# Tuning a helical minibinder against MGME1

A histidine on a strand of human MGME1, mitochondrial genome maintenance exonuclease 1, offers a binder both a flat ring to lean on and nitrogens for hydrogen bonding. The surface around it includes a loop bearing proline and phenylalanine, and helices that mix hydrophobic and basic side chains.

Target sequence: VPQNWFPIFNPERSDKPNASDPSVPLKIPLQRNVIPSVTRVLQQTMTKQQVFLLERWKQRMILELGEDGFKEYTSNVFLQGKRFHEALESILSPQETLKERDENLLKSGYIESVQHILKDVSGVRALESAVQHETLNYIGLLDCVAEYQGKLCVIDWKTSEKPKPFIQSTFDNPLQVVAYMGAMNHDTNYSFQVQCGLIVVAYKDGSPAHPHFMDAELCSQYWTKWLLRLEEYTEKKKNQ

The starting design is a helical minibinder of 86 residues: SPLEELLKEIEYLLKIVEWLLKEAEELYKKGDPDFALYLARMALDLAEEAARLAEETGNPELIRRAKELIERAKELIEEIERALKK

Folding the sequences together gives this model.
């Protein structure tokens, strides 16, 4: 049970569209500061099982590829992920219809993989936008806030080279989403709230992406787990 | 010794599989079958790897435990997949 409870939702805010909503998705810049990011909190509070599996995977990859080969591999995976997110931001931005898009960004298996999901996405409210929880003292950069099949969601896009899930990259996905959600719902840069989450796993080979929808009840359950991880992180830093 | 280190690795892999299956079962009961399926599939993949390694050692207890976990994981996956088809 977390010692410092804070609600994930803000009843003073609506998730419904209104005429005063901006026509261009929000993109709040991420500012450098001393408070931790969501991803850093999760990385610093991994379970022993997650750490063991991650280190075992690294050792096997280094044995197969060599240290330099492993560094090149991980750089390429990171670049592919970055390009995927850039392509999605371009596709989902209404301003890009007035600008020439980079056609090479749009030609990837990952983009093919999410096409059927994108058909159900509308009403984009935010893209690649910073969130800050001033009370709980953490920051993040969310991928997208939009409606999915009529429900306003924080949407997080993930890449997977193979259809098999990978514990080091997937176990904490719901916590990441709800951490962004809770911060956004109480961030003064935003005037609305979001109560649902969507995690979309895209595949390099273009296979149909896997959606993972989280309603408000699930988000509340995962929010409690996030608060425990944040508390664990805070306690570790006090002892340093 | 290399054999002792391998046996310890297999033992720990089996404990991780048990942990993942418990987490997946809990998630399934709490109404997150999509994430439960991810964890159950991770558990199956690891259990199959643990079984392969255990066969190399010839240790009958480790082989038995790995095969039991494979079956447990397969049963959970089938149950979750049926629920998701509805």
């Amino acid at each position: 049970v977390p010692q410092n409870w804070f609600p994930i939702f803000n009843p003073e805010r609506s998730d419904k569209p209104n005429a005063s909503d901006p026509s261009v998705p929000l993109k709040i810049p991420l500012q450098r500061n001393v408070i931790p990011s969501v991803t850093r909190v999760l990385q610093q509070t991994m379970t022993k099982q997650q750490v063991f599996l991650l280190e075992r995977w690294k050792q096997r990859m280094i044995l197969e590829l060599g240290e330099d080969g492993f560094k090149e591999y991980t750089s390429n995976v990171f670049l592919q992920g970055k390009r995927f997110h850039e392509a999605l931001e371009s596709i989902l931005s209404p301003q890009e219809t007035l600008k020439e898009r980079d056609e090479n960004l749009l030609k990837s298996g990952y983009i093919e993989s999410v096409q059927h999901i994108l058909k159900d996405v509308s009403g984009v409210r935010a893209l690649e936008s910073a969130v800050q929880h001033e009370t709980l003292n953490y920051i993040g950069l969310l991928d997208c806030v939009a409606e999915y099949q009529g429900k306003l969601c924080v949407i997080d896009w993930k890449t997977s080279e193979k259809p098999k899930p990978f514990i080091q990259s997937t176990f904490d996905n719901p916590l990441q989403v709800v951490a962004y959600m809770g911060a956004m719902n109480h961030d003064t840069n935003y005037s609305f709230q979001v109560q649902c989450g969507l995690i979309v796993v895209a595949y390099k080979d273009g296979s149909p992406a896997h959606p993972h929808f989280m309603d408000a009840e699930l988000c509340s359950q995962y929010w409690t787990k996030w608060l425990l991880r944040l508390e664990e992180y805070t306690e570790k830093k006090k002892n340093q | 010794s290399p054999l002792e280190e391998l046996l310890k690795e297999i033992e720990y892999l089996l404990k991780i599989v048990e942990w993942l299956l418990k987490e997946a079962e809990e998630l399934y009961k709490k109404g997150d079958p999509d994430f439960a399926l991810y964890l159950a599939r991770m558990a199956l993949d690891l259990a199959e790897e643990a079984a392969r390694l255990a066969e190399e050692t010839g240790n009958p207890e480790l082989i038995r435990r790995a095969k039991e976990l494979i079956e447990r994981a397969k049963e959970l996956i089938e149950e979750i997949e049926r629920a998701l088809k509805k």

All structures and binding outcomes here are computed predictions, not measurements. Each candidate is made from the baseline, the best design so far, and compared with it.

## 1. Y12->E + F35->Y + Y38->W

What happens when binder helix 1 takes Y12->E and helix 2 takes F35->Y + Y38->W?

Prediction: Predicted binding is essentially unchanged, and the starting design remains the baseline. Binder E12 rests on target F52, as the tyrosine does. Binder Y35 keeps target P174 and H212 but trades F171 for a hydrogen bond to the T170 backbone. The larger W38 reaches beyond target P165 to T170, V201 and H210, hydrogen bonding to the last. Binder E49 loses its salt bridge to target R60, so gains and losses may cancel.

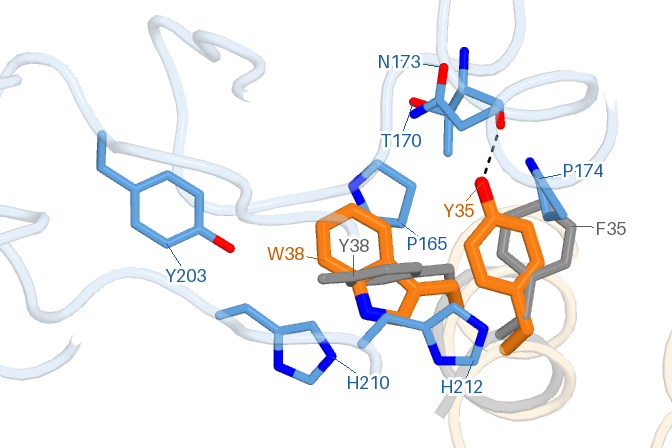
F35->Y + Y38->W, with old side chains in gray, new ones in orange, and target residues including P165, T170, H210 and H212 in blue. Each close-up shows one of several predicted models, with close polar atoms joined by dashes; the text goes by what most predictions agree on, which may be fewer bonds.

## 2. E23->L + D34->E + F35->L

How does the binder fare with E23->L in helix 1 and D34->E + F35->L in helix 2?

Prediction: Predicted binding is far weaker, and the candidate is dropped. In the baseline, binder E23 has no steady partner, D34 lies against target H212, and F35 fits among target F171, P174 and H212. The candidate cannot be placed reliably, so its contacts are unknown. Losing the ring at 35 is a plausible cause, but no substitution is tested alone.

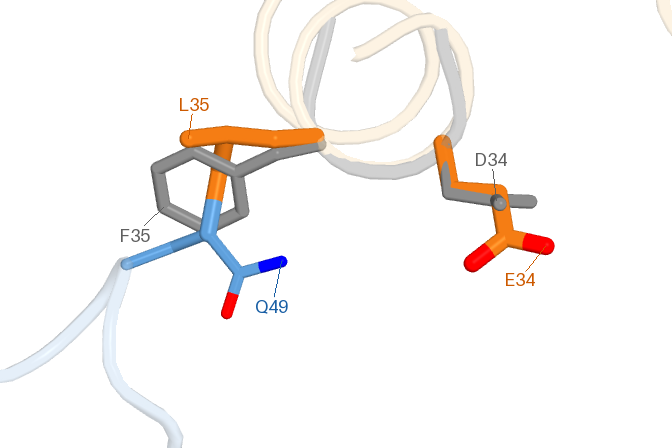
F35->L + D34->E, with the old binder overlaid on the new pose and target Q49 drawn.

## 3. E23->Y + D34->E + F35->L

What if the same helix 2 pair, D34->E + F35->L, comes with E23->Y?

Prediction: Again predicted binding is greatly reduced, and the baseline stands. No dependable pose emerges to show what becomes of the contacts around target H212. Leucine and tyrosine at binder position 23 give the same result, which casts suspicion on the shared pair, though both candidates also remove the charge of E23.

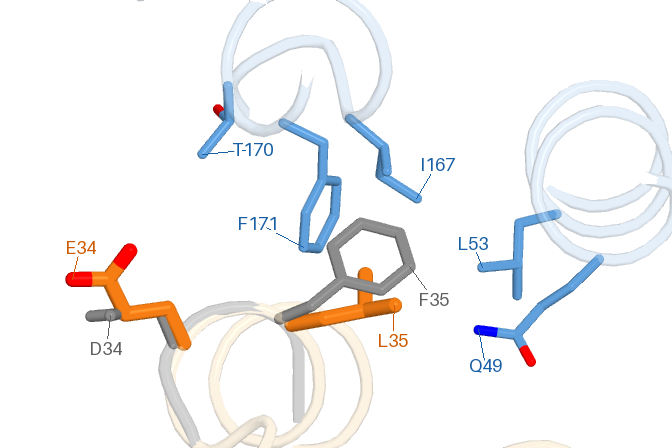
F35->L + D34->E, with the old binder overlaid on the new pose near target Q49, L53, I167, T170 and F171.

## 4. W19->T

What does W19->T, in binder helix 1, do on its own?

Prediction: It weakens predicted binding, so W19 stays. The tryptophan touches both target Q49, in a helix, and F171, in a loop, whereas threonine holds no steady contact. The binder shifts: its L6 and E9 settle on target F52, and E9 loses its salt bridge to target R56. The broad indole probably helps position the binder across a gap that threonine cannot span.

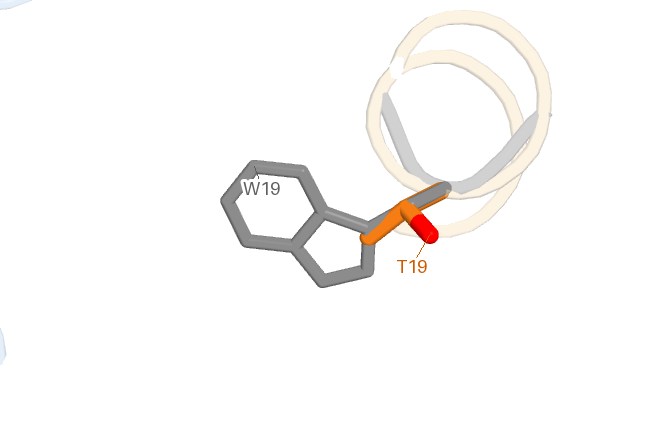
W19->T, with the old binder overlaid on the new pose and no target residue near enough to draw.

## 5. D34->E + F35->Y + Y38->F

How do three conservative substitutions in helix 2, D34->E + F35->Y + Y38->F, play out?

Prediction: Predicted binding is much weaker, and none is kept. Binder E34 only grazes target P211 and H212, where D34 sits against H212. Binder Y35 hydrogen bonds to the target T170 backbone, and position 38 moves from target P165 to T170.

F35->Y is tolerated in candidate 1, while D34->E appears in all three large losses. Glutamate may therefore fit poorly here, although Y38->F could contribute.

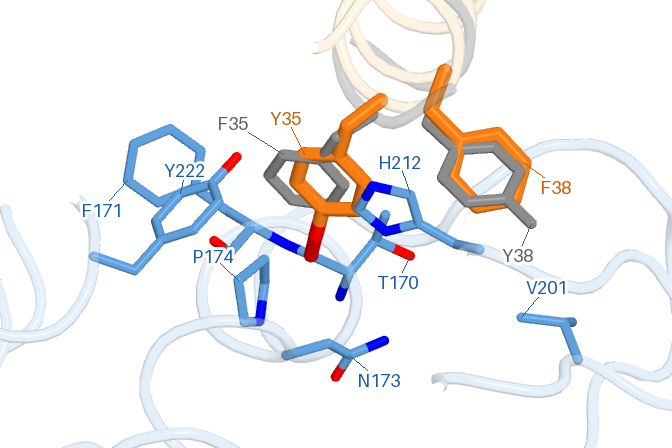
F35->Y + Y38->F beside target T170, F171, P174 and H212.

## 6. Y12->E + K30->M + Y38->W + L46->F

What follows from Y12->E + K30->M in helix 1, together with Y38->W + L46->F in helix 2?

Prediction: Predicted binding is slightly stronger, and all four substitutions enter the baseline. Binder K30 only brushes the target, but M30 lies along target Q221, Y222 and K225, and binder E26 gains a salt bridge to K225. Replacing a positive charge with a hydrophobic chain beside a target lysine plausibly helps.

Binder W38 hydrogen bonds to the target P165 backbone and spreads onto I167, T170 and F171. Binder E12 and F46 keep their positions' target partners, F52 and L53. No single substitution can take the credit.

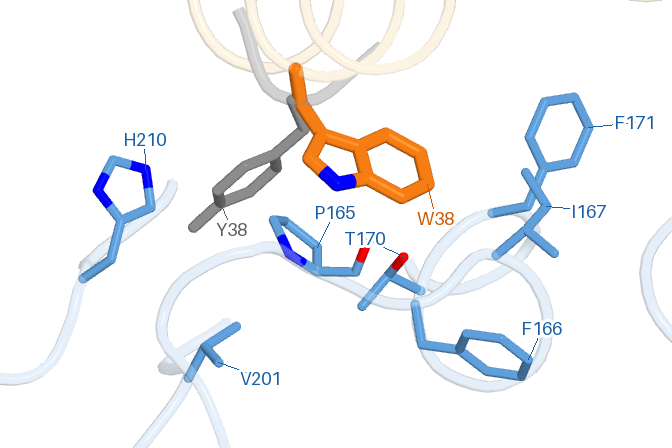
Y38->W among target P165, I167, T170 and F171.

## 7. E49->D

Does shortening an acid in helix 2, with E49->D, make a difference?

Prediction: Predicted binding is reduced, and the baseline keeps E49. This glutamate forms salt bridges with target R56 and R60, while aspartate holds only R60. Binder W38 also loses target T170 and F171, and binder D34 loses a hydrogen bond to target H210. In this pose, the shorter acid seems unable to reach both arginines.

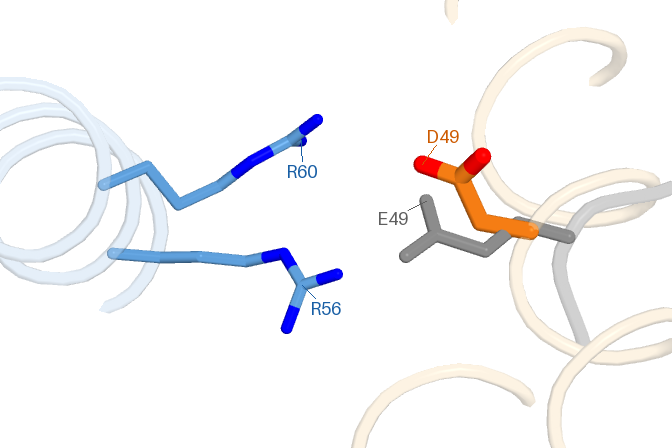
E49->D beside target R56 and R60.

## 8. W38->L + E49->Q

What is the effect of W38->L + E49->Q, both in helix 2?

Prediction: Predicted binding holds about level, leaving the baseline as it is. Binder L38 retains only target P165 from the tryptophan's partners, and binder Q49 replaces the salt bridges with a hydrogen bond to target R56. Meanwhile binder E9 pairs with target R60, and binder M42 settles on target P165 and F166. These gains may offset the losses.

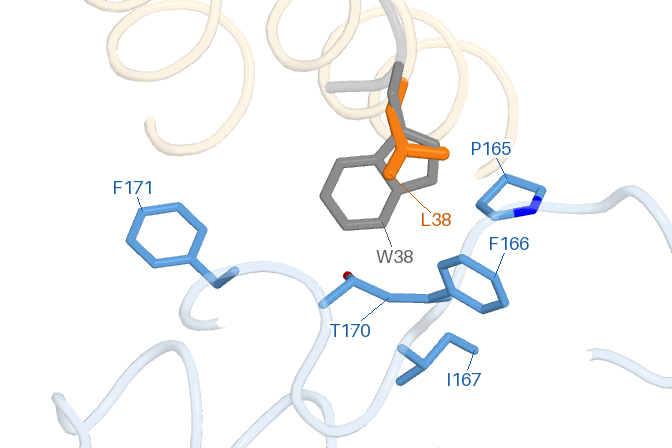
W38->L near target P165, F166, I167, T170 and F171.

## 9. D34->Y

How does the design respond to D34->Y, early in helix 2?

Prediction: There is little change in predicted binding, and the substitution is not adopted. Binder D34 now touches target H210 and H212 and hydrogen bonds to H210. Tyrosine meets both histidines without that bond. Position 34 apparently does not need a negative charge, perhaps because ring packing compensates.

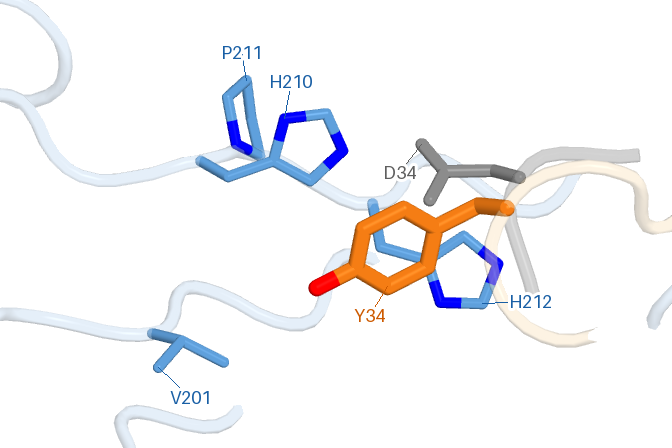
D34->Y beside target V201, H210, P211 and H212.

## 10. D34->W

What about D34->W at the same position?

Prediction: Predicted binding is slightly improved, and W34 joins the baseline. Like aspartate, tryptophan contacts target H210 and H212 and hydrogen bonds to H210, but it also reaches V201. Its wide ring and NH group seem to suit this partly polar strand surface. Elsewhere, binder D45 loses its salt bridge to target K164.

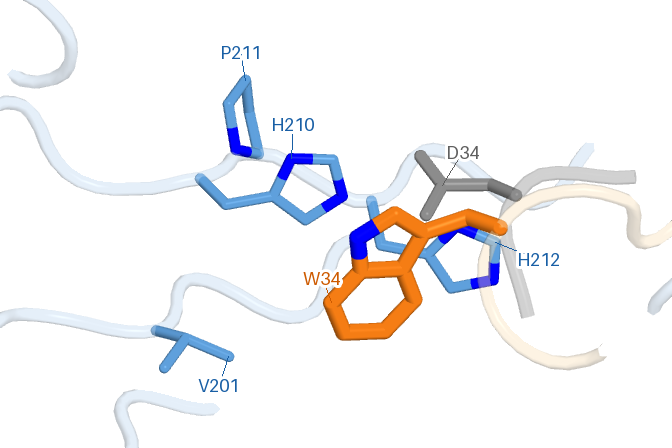
D34->W beside target V201, H210, P211 and H212.

## 11. W34->F

Where does W34->F, another exchange at this helix 2 position, leave the design?

Prediction: Predicted binding is about the same, so W34 remains. Phenylalanine keeps target H210 and H212 but gives up V201 and the hydrogen bond. Those extra interactions evidently count for little, in keeping with tryptophan's slim advantage over aspartate.

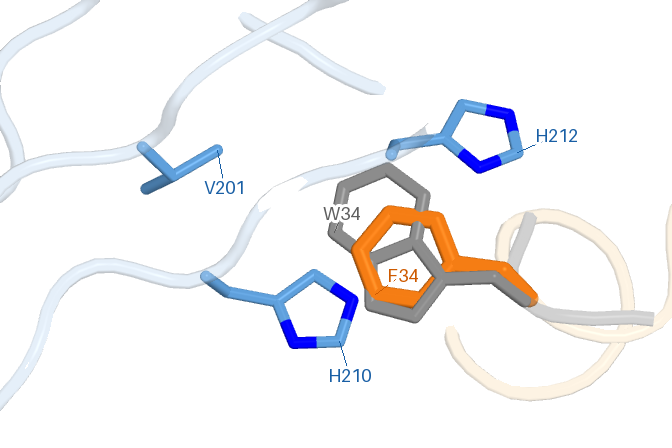
W34->F near target V201, H210 and H212.

## 12. W34->Y + F35->Y + E49->D

What comes of combining W34->Y + F35->Y + E49->D along helix 2?

Prediction: The combination leaves predicted binding roughly unchanged and is not carried forward. Binder Y34 keeps only the packing against the target histidines, and D49 has no steady contact in place of the glutamate's salt bridges. Binder Y35 adds hydrogen bonds to target N173 and the T170 backbone and touches I199, while binder L20 meets target I167 and F171. The added contacts may balance the lost charge pairs.

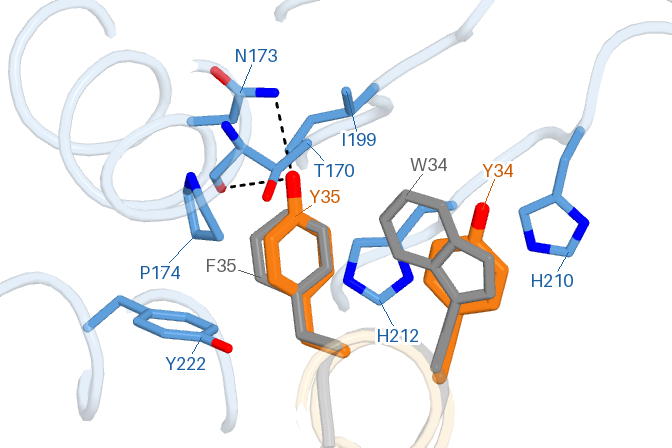
F35->Y + W34->Y among target T170, N173, I199, H210 and H212.

## 13. L27->M

Does L27->M, in helix 1, change the outlook?

Prediction: Predicted binding stays much as it is, and L27 is retained. Either side chain rests against target Y222, suggesting that a medium-sized hydrophobic residue suffices. Binder W34 loses target V201 and moves its hydrogen bond from H210 to H212, with no clear net effect.

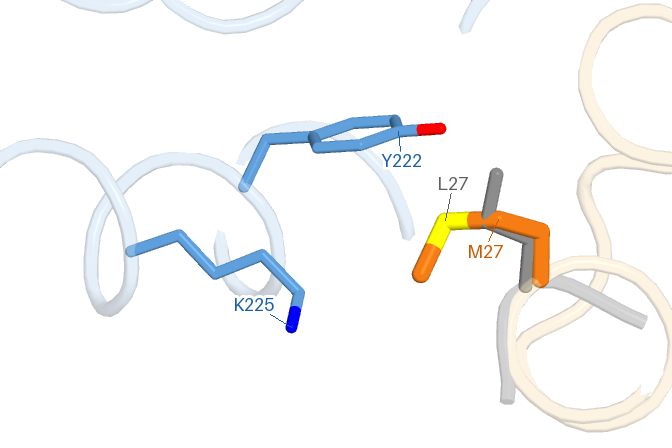
L27->M beside target Y222 and K225.

## 14. I16->S + E49->D

What happens when I16->S in helix 1 accompanies E49->D in helix 2?

Prediction: Predicted binding is stronger, and both substitutions are kept. Binder S16 still touches target Q49 and L53 but releases F52, which binder E9 now contacts. Binder W19 gains target T47 and Q50. This time binder D49 preserves the salt bridges to both target R56 and R60, and also lies against R60.

Since E49->D alone weakens predicted binding on an earlier baseline, the smaller serine may let the helices settle so that aspartate reaches both arginines. That remains an inference, because I16->S is never tested alone.

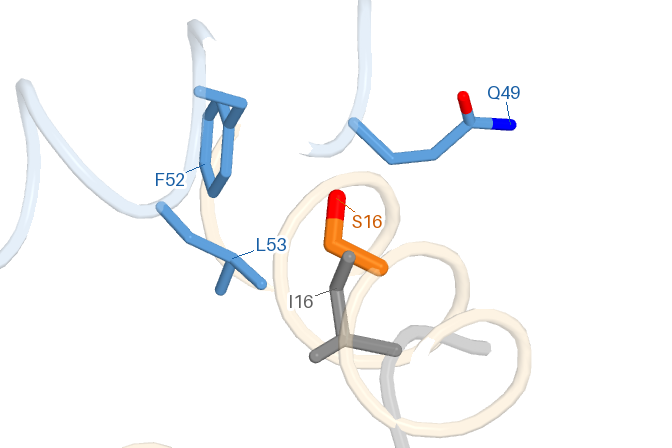
I16->S near target Q49, F52 and L53.

## What the target wants

Candidate 14 is the best design overall, with predicted binding far stronger than at the start. It carries Y12->E + I16->S + K30->M + D34->W + Y38->W + L46->F + E49->D.

Final sequence: SPLEELLKEIEELLKSVEWLLKEAEELYKMGDPWFALWLARMALDFAEDAARLAEETGNPELIRRAKELIERAKELIEEIERALKK

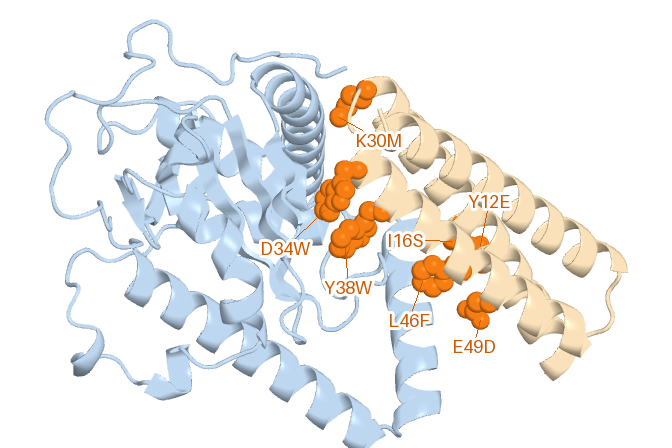
The whole final complex, with the target in pale blue, the binder in pale orange, and side chains that differ from the start as orange spheres.

On binder helix 1, the predictions favor tryptophan at 19, against target Q49 and its neighbors, and hydrophobic chains at 27 and 30, against target Y222. Binder E26 pairs with target K225, and binder D32, in the loop, hydrogen bonds to target H212 and Y222, though neither acid is varied.

On helix 2, they favor an aromatic ring at 34 over target H210 and H212, with tryptophan slightly ahead of aspartate, and phenylalanine or tyrosine at 35 beside target P174. Position 38 appears to accept several bulky side chains near target P165, and binder F46 covers a patch formed by target L53, R56, W57 and F166. An acid at 49 suits target R56 and R60, with aspartate favored only alongside serine at 16.

The predictions argue against shrinking binder W19 to threonine, shortening E49 on its own, and combinations containing D34->E, with or without F35->L.